The starting design is a 74-residue minibinder directed at a Bradyrhizobium protein containing a dinitrogenase iron-molybdenum cofactor biosynthesis domain. All structures and outcomes described here are computed predictions, not experimental measurements.

Target: MKIDSTTFGTITIDGKTYEHDVVVRLSGEIVKRKKKLSKKLHGTSHVLSEDEARFLFERGCDQVVIGSGQMGNVHLSPEAEAYFERKGCEVLLKPTPEAIQMFNRSRARRIGLFHVTC

Starting binder: SLEELKKLLTKEQWKAFKEVKEFLIEYKENGSAKKKISKKGMKKFMRELYQKTKENGLLTEDVQYLMYLYDDYL

Computed backbone of the complex, before any changes:
């Protein structure tokens, strides 16, 4: 599977364009990001909560690639960072245009979270 | 600066910038807003604003604040 491109408000994966934030599962399944798991706790989807990290994580995951938006505004809460550390899952966080390239090049068992606006 | 942004935008885009900002602030404060702006129209405006300001080096604090409000409205 390949992440083809991103623009402000979009991401194209295997030729299909999504107009919202997405999660790429280990299987390659594409699901919608659950922004409310972070907004409920932190008041914004730009601070990734532990609850959202639990939603993202899958057993056997070595790496989570996070596209932090076109301007790189998303970051992990301390609790979310600690969660992935406890699971032995490496976090790679970059602005979304860079993050899709990292995701495509990675040979790890990885999941992806891609914020597509700012 | 807001003055540079105003010069970059068309009069219609500048009016939309002010209207969308007012809407998003009201929505954040109250959970709703009196003036209705279609989600499709807002999405189109925000995309155009981002592109135009990025291309012209005007992703300033004012634009970034609006983008932040929009992200959490979505």
């Amino acid at each position: 599977m390949k992440i083809d491109s991103t623009t402000f408000g979009t991401i194209t994966i295997d030729g299909k364009t999504y107009e919202h934030d997405v999660v790429v599962r280990l299987s390659g399944e594409i699901v919608k990001r659950k922004k409310k798991l972070s907004k409920k706790l932190h008041g914004t989807s730009h601070v990734l909560s532990e609850d959202e990290a639990r939603f993202l994580f899958e057993r056997g995951c070595d790496q989570v690639v996070i596209g932090s938006g076109q301007m790189g505004n998303v970051h992990l809460s301390p609790e979310a960072e600690a969660y992935f550390e406890r699971k032995g899952c490496e976090v790679l966080l970059k602005p979304t245009p860079e993050a899709i390239q990292m995701f495509n090049r990675s040979r790890a068992r990885r999941i992806g979270l891609f914020h597509v606006t700012c | 600066s807001l003055e540079e942004l105003k010069k970059l935008l068309t009069k219609e885009q500048w009016k939309a910038f002010k209207e969308v900002k007012e809407f998003l602030i009201e929505y954040k404060e109250n959970g709703s807003a009196k003036k209705k702006i279609s989600k499709k129209g807002m999405k189109k405006f925000m995309r155009e604003l981002y592109q135009k300001t990025k291309e012209n080096g005007l992703l300033t604090e004012d634009v970034q604040y609006l983008m932040y409000l929009y992200d959490d409205y979505l």

The binder sits against target loops, mainly through helices 3 and 4. Its M46, Y50, L59, Q64, M67 and Y70 cover a largely nonpolar patch formed by target F8, M71 and C118, and its Y68 rests on target H46. Binder D71 hydrogen-bonds to target K35, H46, H115, T117 and C118, and binder D72 to target K39, T44 and S45. Binder K43 forms a salt bridge with target E19. Each variant is made from, and compared with, the best design so far, called the parent sequence.

## Variant 1: Y50Q and M67Y

Following Y50Q and M67Y, the target is predicted to be bound less well than by the parent sequence. In the parent, binder Y50 lies against target F8, Q70, M71 and C118, and binder M67 against F8 and C118. The variant has no reliable modelled placement. Removing one ring and adding another may disrupt this shared patch, but the two effects cannot be separated.

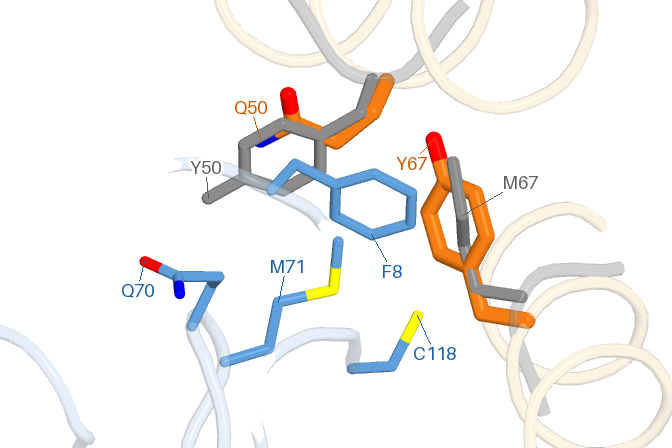
Y50Q and M67Y beside target F8, Q70, M71 and C118, with old side chains gray, new ones orange and target residues blue. In every panel, a dashed line is a polar contact in that particular model; some don't hold up in repeat predictions, and the text doesn't count them.

## Variant 2: Q64M

Q64M on the binder raises predicted binding. The helix 4 glutamine touches target M71, whereas the methionine reaches target C118. A flexible, nonpolar side chain probably suits this sulfur-rich surface better than an amide does. Q64M is carried forward.

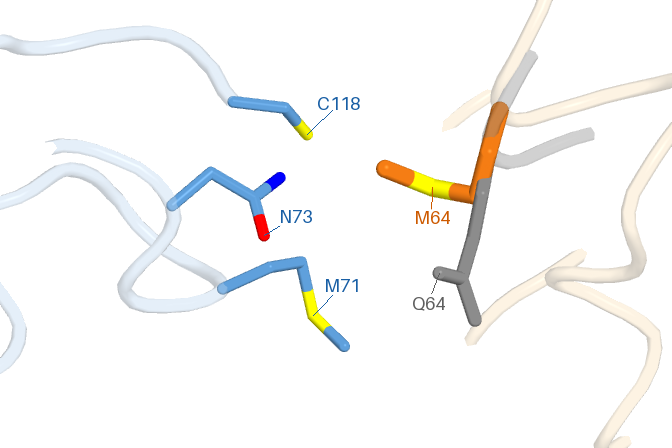
Q64M with target M71, N73 and C118.

## Variant 3: Y50H and M64L

With Y50H and M64L in place, the binder is predicted to fall far short of the parent sequence. Of the tyrosine's partners, H50 retains only target F8. L64 touches target M71 instead of C118, and binder L59 loses M71. The smaller, more polar ring plausibly covers too little of the patch, although M64L may contribute.

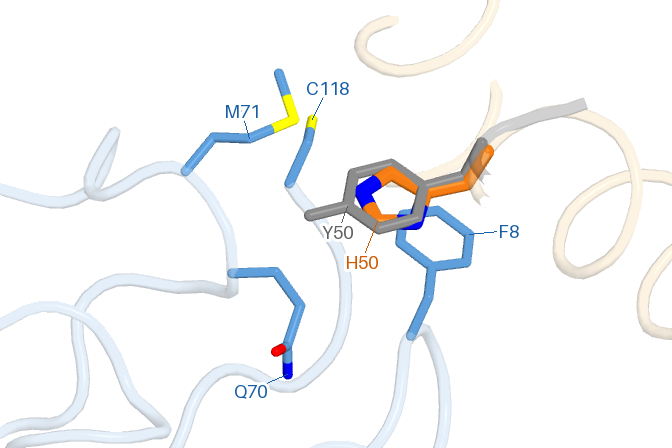
Y50H with target F8, Q70, M71 and C118.

## Variant 4: M67E

The computed affinity of the M67E variant comes out behind the parent's. Glutamate keeps target C118 but loses F8. Binder M64 also leaves C118, and binder D71 no longer nestles against target H46 and H115. A carboxylate is probably costly to bury in this nonpolar site.

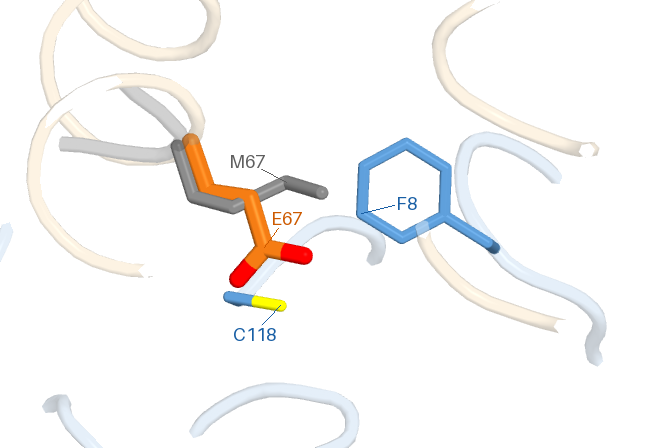
M67E with target F8 and C118.

## Variant 5: M67E and Y68S

Combining M67E with Y68S gives what is modelled as a worse binder. Here E67 touches both target F8 and C118, so losing F8 cannot be the whole problem with glutamate. S68 makes no lasting contact where the tyrosine leans on target H46, and binder M64 again loses C118.

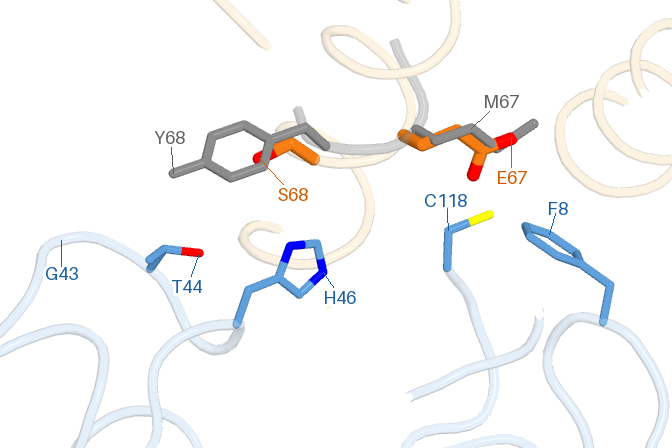
M67E and Y68S with target F8, G43, T44, H46 and C118.

## Variant 6: L59F

Bearing L59F, the binder is expected to hold the target with about unchanged strength. Both side chains reach target M71 from the loop before helix 4, suggesting room for a larger nonpolar group. Binder M64 loses target C118, and binder D72 its bond to the target S45 backbone, at no evident net cost. The parent keeps L59.

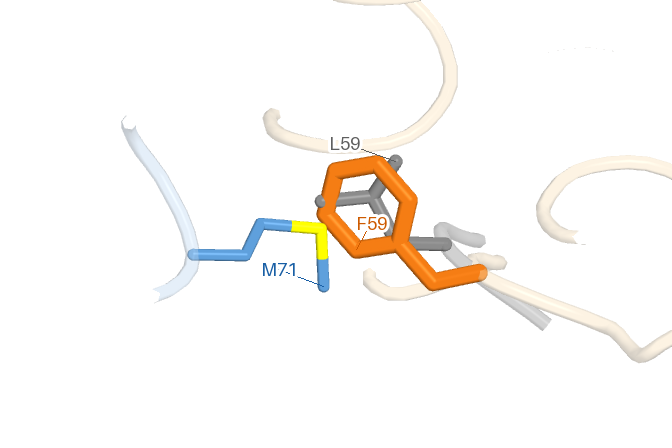
L59F with target M71.

## Variant 7: D72Q and L74N

Following D72Q and L74N, predicted binding is weaker than the parent's. Q72 preserves the hydrogen bonds to target K39, T44 and the S45 backbone, but loses the one to the S45 side chain. The terminal residue 74 only grazes the target in either form. Binder Y50 and M64 lose target C118, with M64 shifting to M71, and binder Y68 loses target H46. A short, charged aspartate may fit this hydroxyl-rich loop better, though neither mutation is isolated.

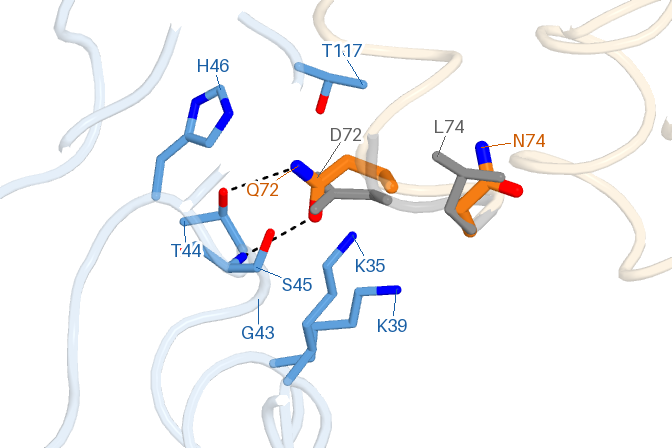
D72Q and L74N with target K35, K39, G43, T44, S45, H46 and T117.

## Variant 8: Y50R and L59I

Y50R and L59I together bring predicted binding sharply down. Both parent residues contact target M71, with Y50 also spanning F8, Q70 and C118. The variant cannot be placed with confidence, so its contacts are unknown.

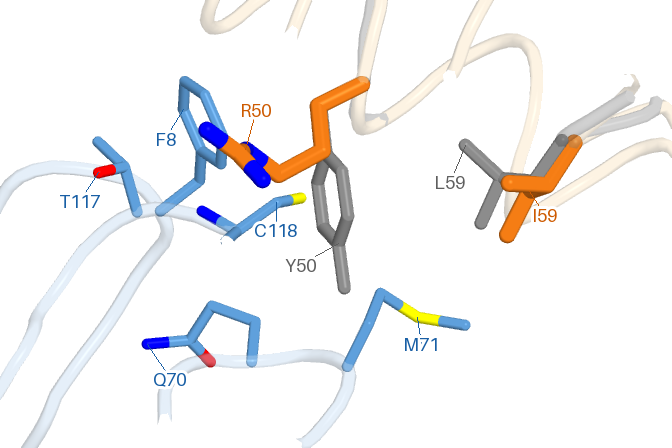
Y50R and L59I, laid onto the earlier design's pose, with target F8, Q70, M71, T117 and C118.

## Variant 9: Y50R

With Y50R alone, the modelled binder appears to underperform the parent sequence by a wide margin, again without a dependable placement. This mutation is therefore sufficient for a large loss, without L59I. A flexible, charged arginine probably cannot replace the broad aromatic face that helix 3 presents to target F8 and M71.

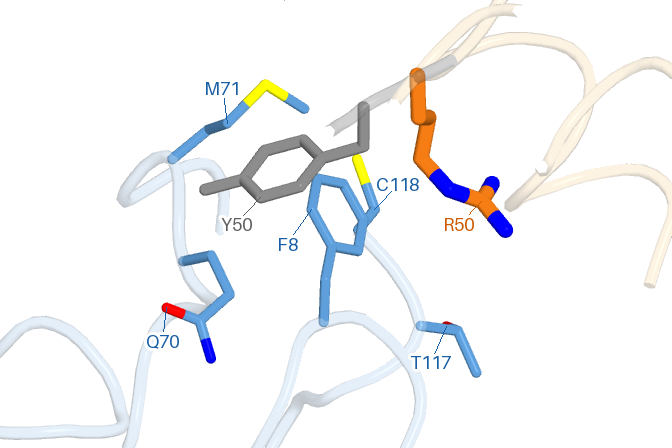
Y50R with target F8, Q70, M71, T117 and C118.

## Variant 10: L59I and M64N

The predicted affinity of the L59I and M64N variant trails the parent's. I59 maintains contact with target M71, while N64 gives up target C118 and merely brushes N73. The short, polar asparagine is the likelier cause, but a cost from isoleucine is not excluded.

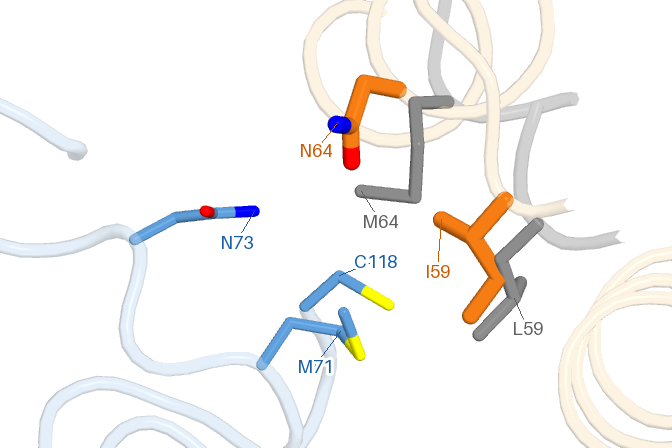
M64N and L59I with target M71, N73 and C118.

## Variant 11: M46L

M46L is computed to make a poorer binder. Leucine on helix 3 still meets target F8, but binder Y70 loses its contact with that ring. The branched side chain may pack less readily with its neighbors than methionine does.

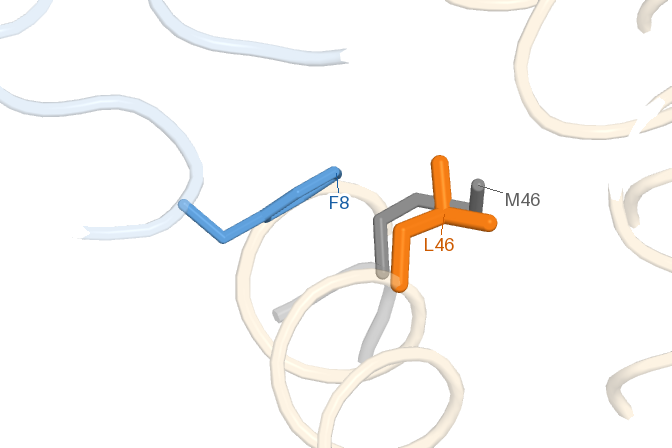
M46L with target F8.

## Variant 12: M64E

Bearing M64E, the binder is predicted to engage the target less strongly. Glutamate touches target M71 instead of C118, much as the original glutamine does. The result supports the inference that this position prefers a nonpolar side chain to a polar or charged one.

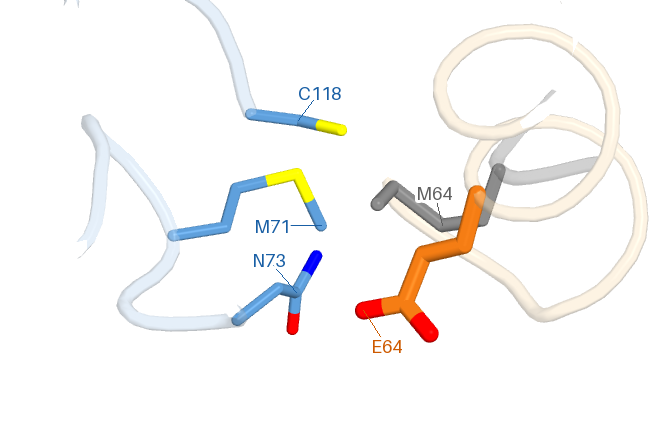
M64E with target M71, N73 and C118.

## Variant 13: D71S and L74Q

Following D71S and L74Q, the target is expected to be bound better than by the parent sequence. S71 keeps the hydrogen bonds to target K35, T117 and the C118 backbone, while relinquishing H46 and H115. Q74 remains peripheral, now also skimming target E19. Binder Y70 gains target T117, and binder M64 moves from target C118 to M71.

Serine may fit with less of a penalty for burying charge, but the contacts do not clearly explain the gain, and neither mutation can be credited alone. Both are carried forward.

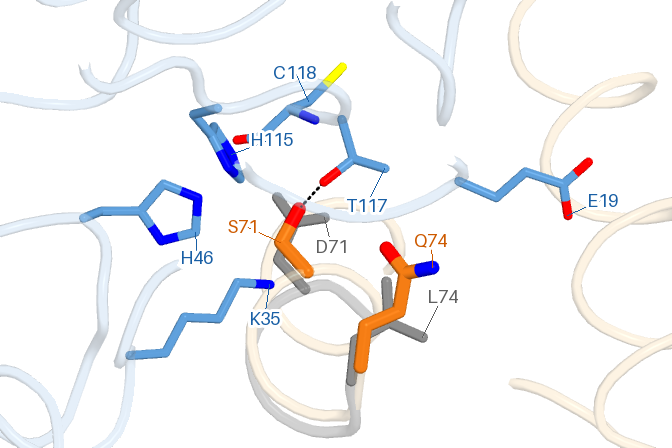
D71S and L74Q with target E19, K35, H46, H115, T117 and C118.

## Variant 14: M67L

M67L on the binder lowers predicted binding. Leucine retains target F8 and C118, yet binder M46 loses F8, and binder Y50 loses target Q70 and C118. Nonpolar character alone seems insufficient here, and methionine's unbranched shape may help the surrounding residues settle.

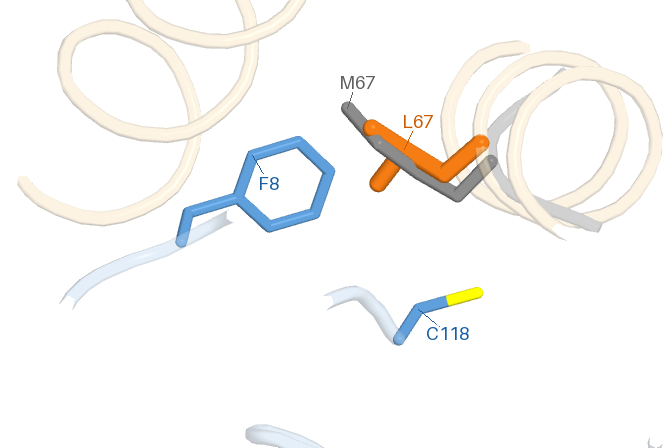
M67L with target F8 and C118.

## Variant 15: Y68S

With Y68S in place, the binder is predicted to be far weaker than the parent sequence. The parent's Y68 lies against target H46 and N73, whereas serine makes only glancing contact with H46 and C118. Binder M46 loses target F8, binder Y50 loses C118, and binder S71 loses its bond to the C118 backbone. The ring probably braces helix 4, supporting contacts well beyond its own.

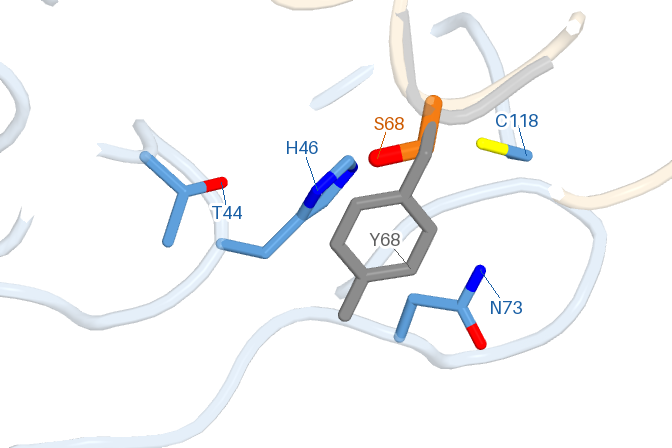
Y68S with target T44, H46, N73 and C118.

## Variant 16: Y27M and G41A

The modelled affinity of the Y27M and G41A variant falls below the parent's. Neither position, in helices 2 and 3 respectively, has sustained target contact before or after. Binder M46 nevertheless loses target F8, and binder Y50 loses target C118. An indirect effect on the binder's fold is possible, but the cause is unresolved.

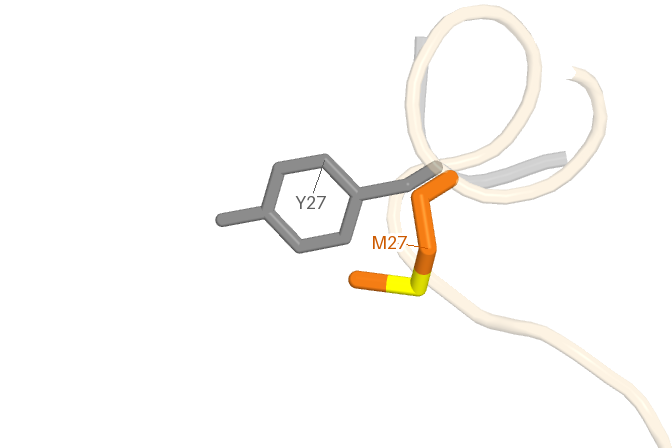
Y27M, with no target residue close enough to be drawn.

## Final design

The best design is variant 13, carrying Q64M, D71S and L74Q. Its predicted binding is far better than the starting design's, and its interface is modelled with confidence. That interface also includes a hydrogen bond from binder R47 to the backbone of target F8.

Final binder: SLEELKKLLTKEQWKAFKEVKEFLIEYKENGSAKKKISKKGMKKFMRELYQKTKENGLLTEDVMYLMYLYSDYQ

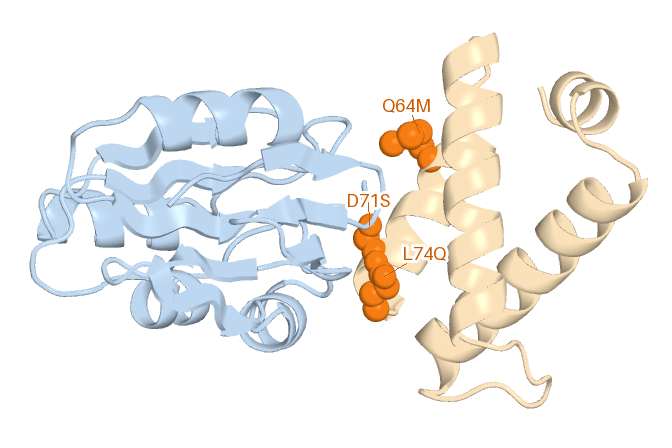
The final complex, with the target pale blue, the binder pale orange and side chains that differ from the start as orange spheres.

## What the target wants

The predictions favor close nonpolar coverage of target F8, M71 and C118. On the binder, this means tyrosine at 50, methionine at 46, 64 and 67, and leucine or phenylalanine at 59. They also favor tyrosine at 68, against target H46 and N73.

At the polar edge, the preferred design has binder D72 bonding to target T44 and S45, and binder S71, tested only alongside Q74, bonding to target T117 and the C118 backbone. The salt bridge from binder K43 to target E19 is present at both start and finish, but its importance is untested.

The predictions disfavor charge at binder positions 50, 64 and 67, leucine in place of methionine at 46 or 67, and replacement of either Y50 or Y68, which features in all of the largest computed losses.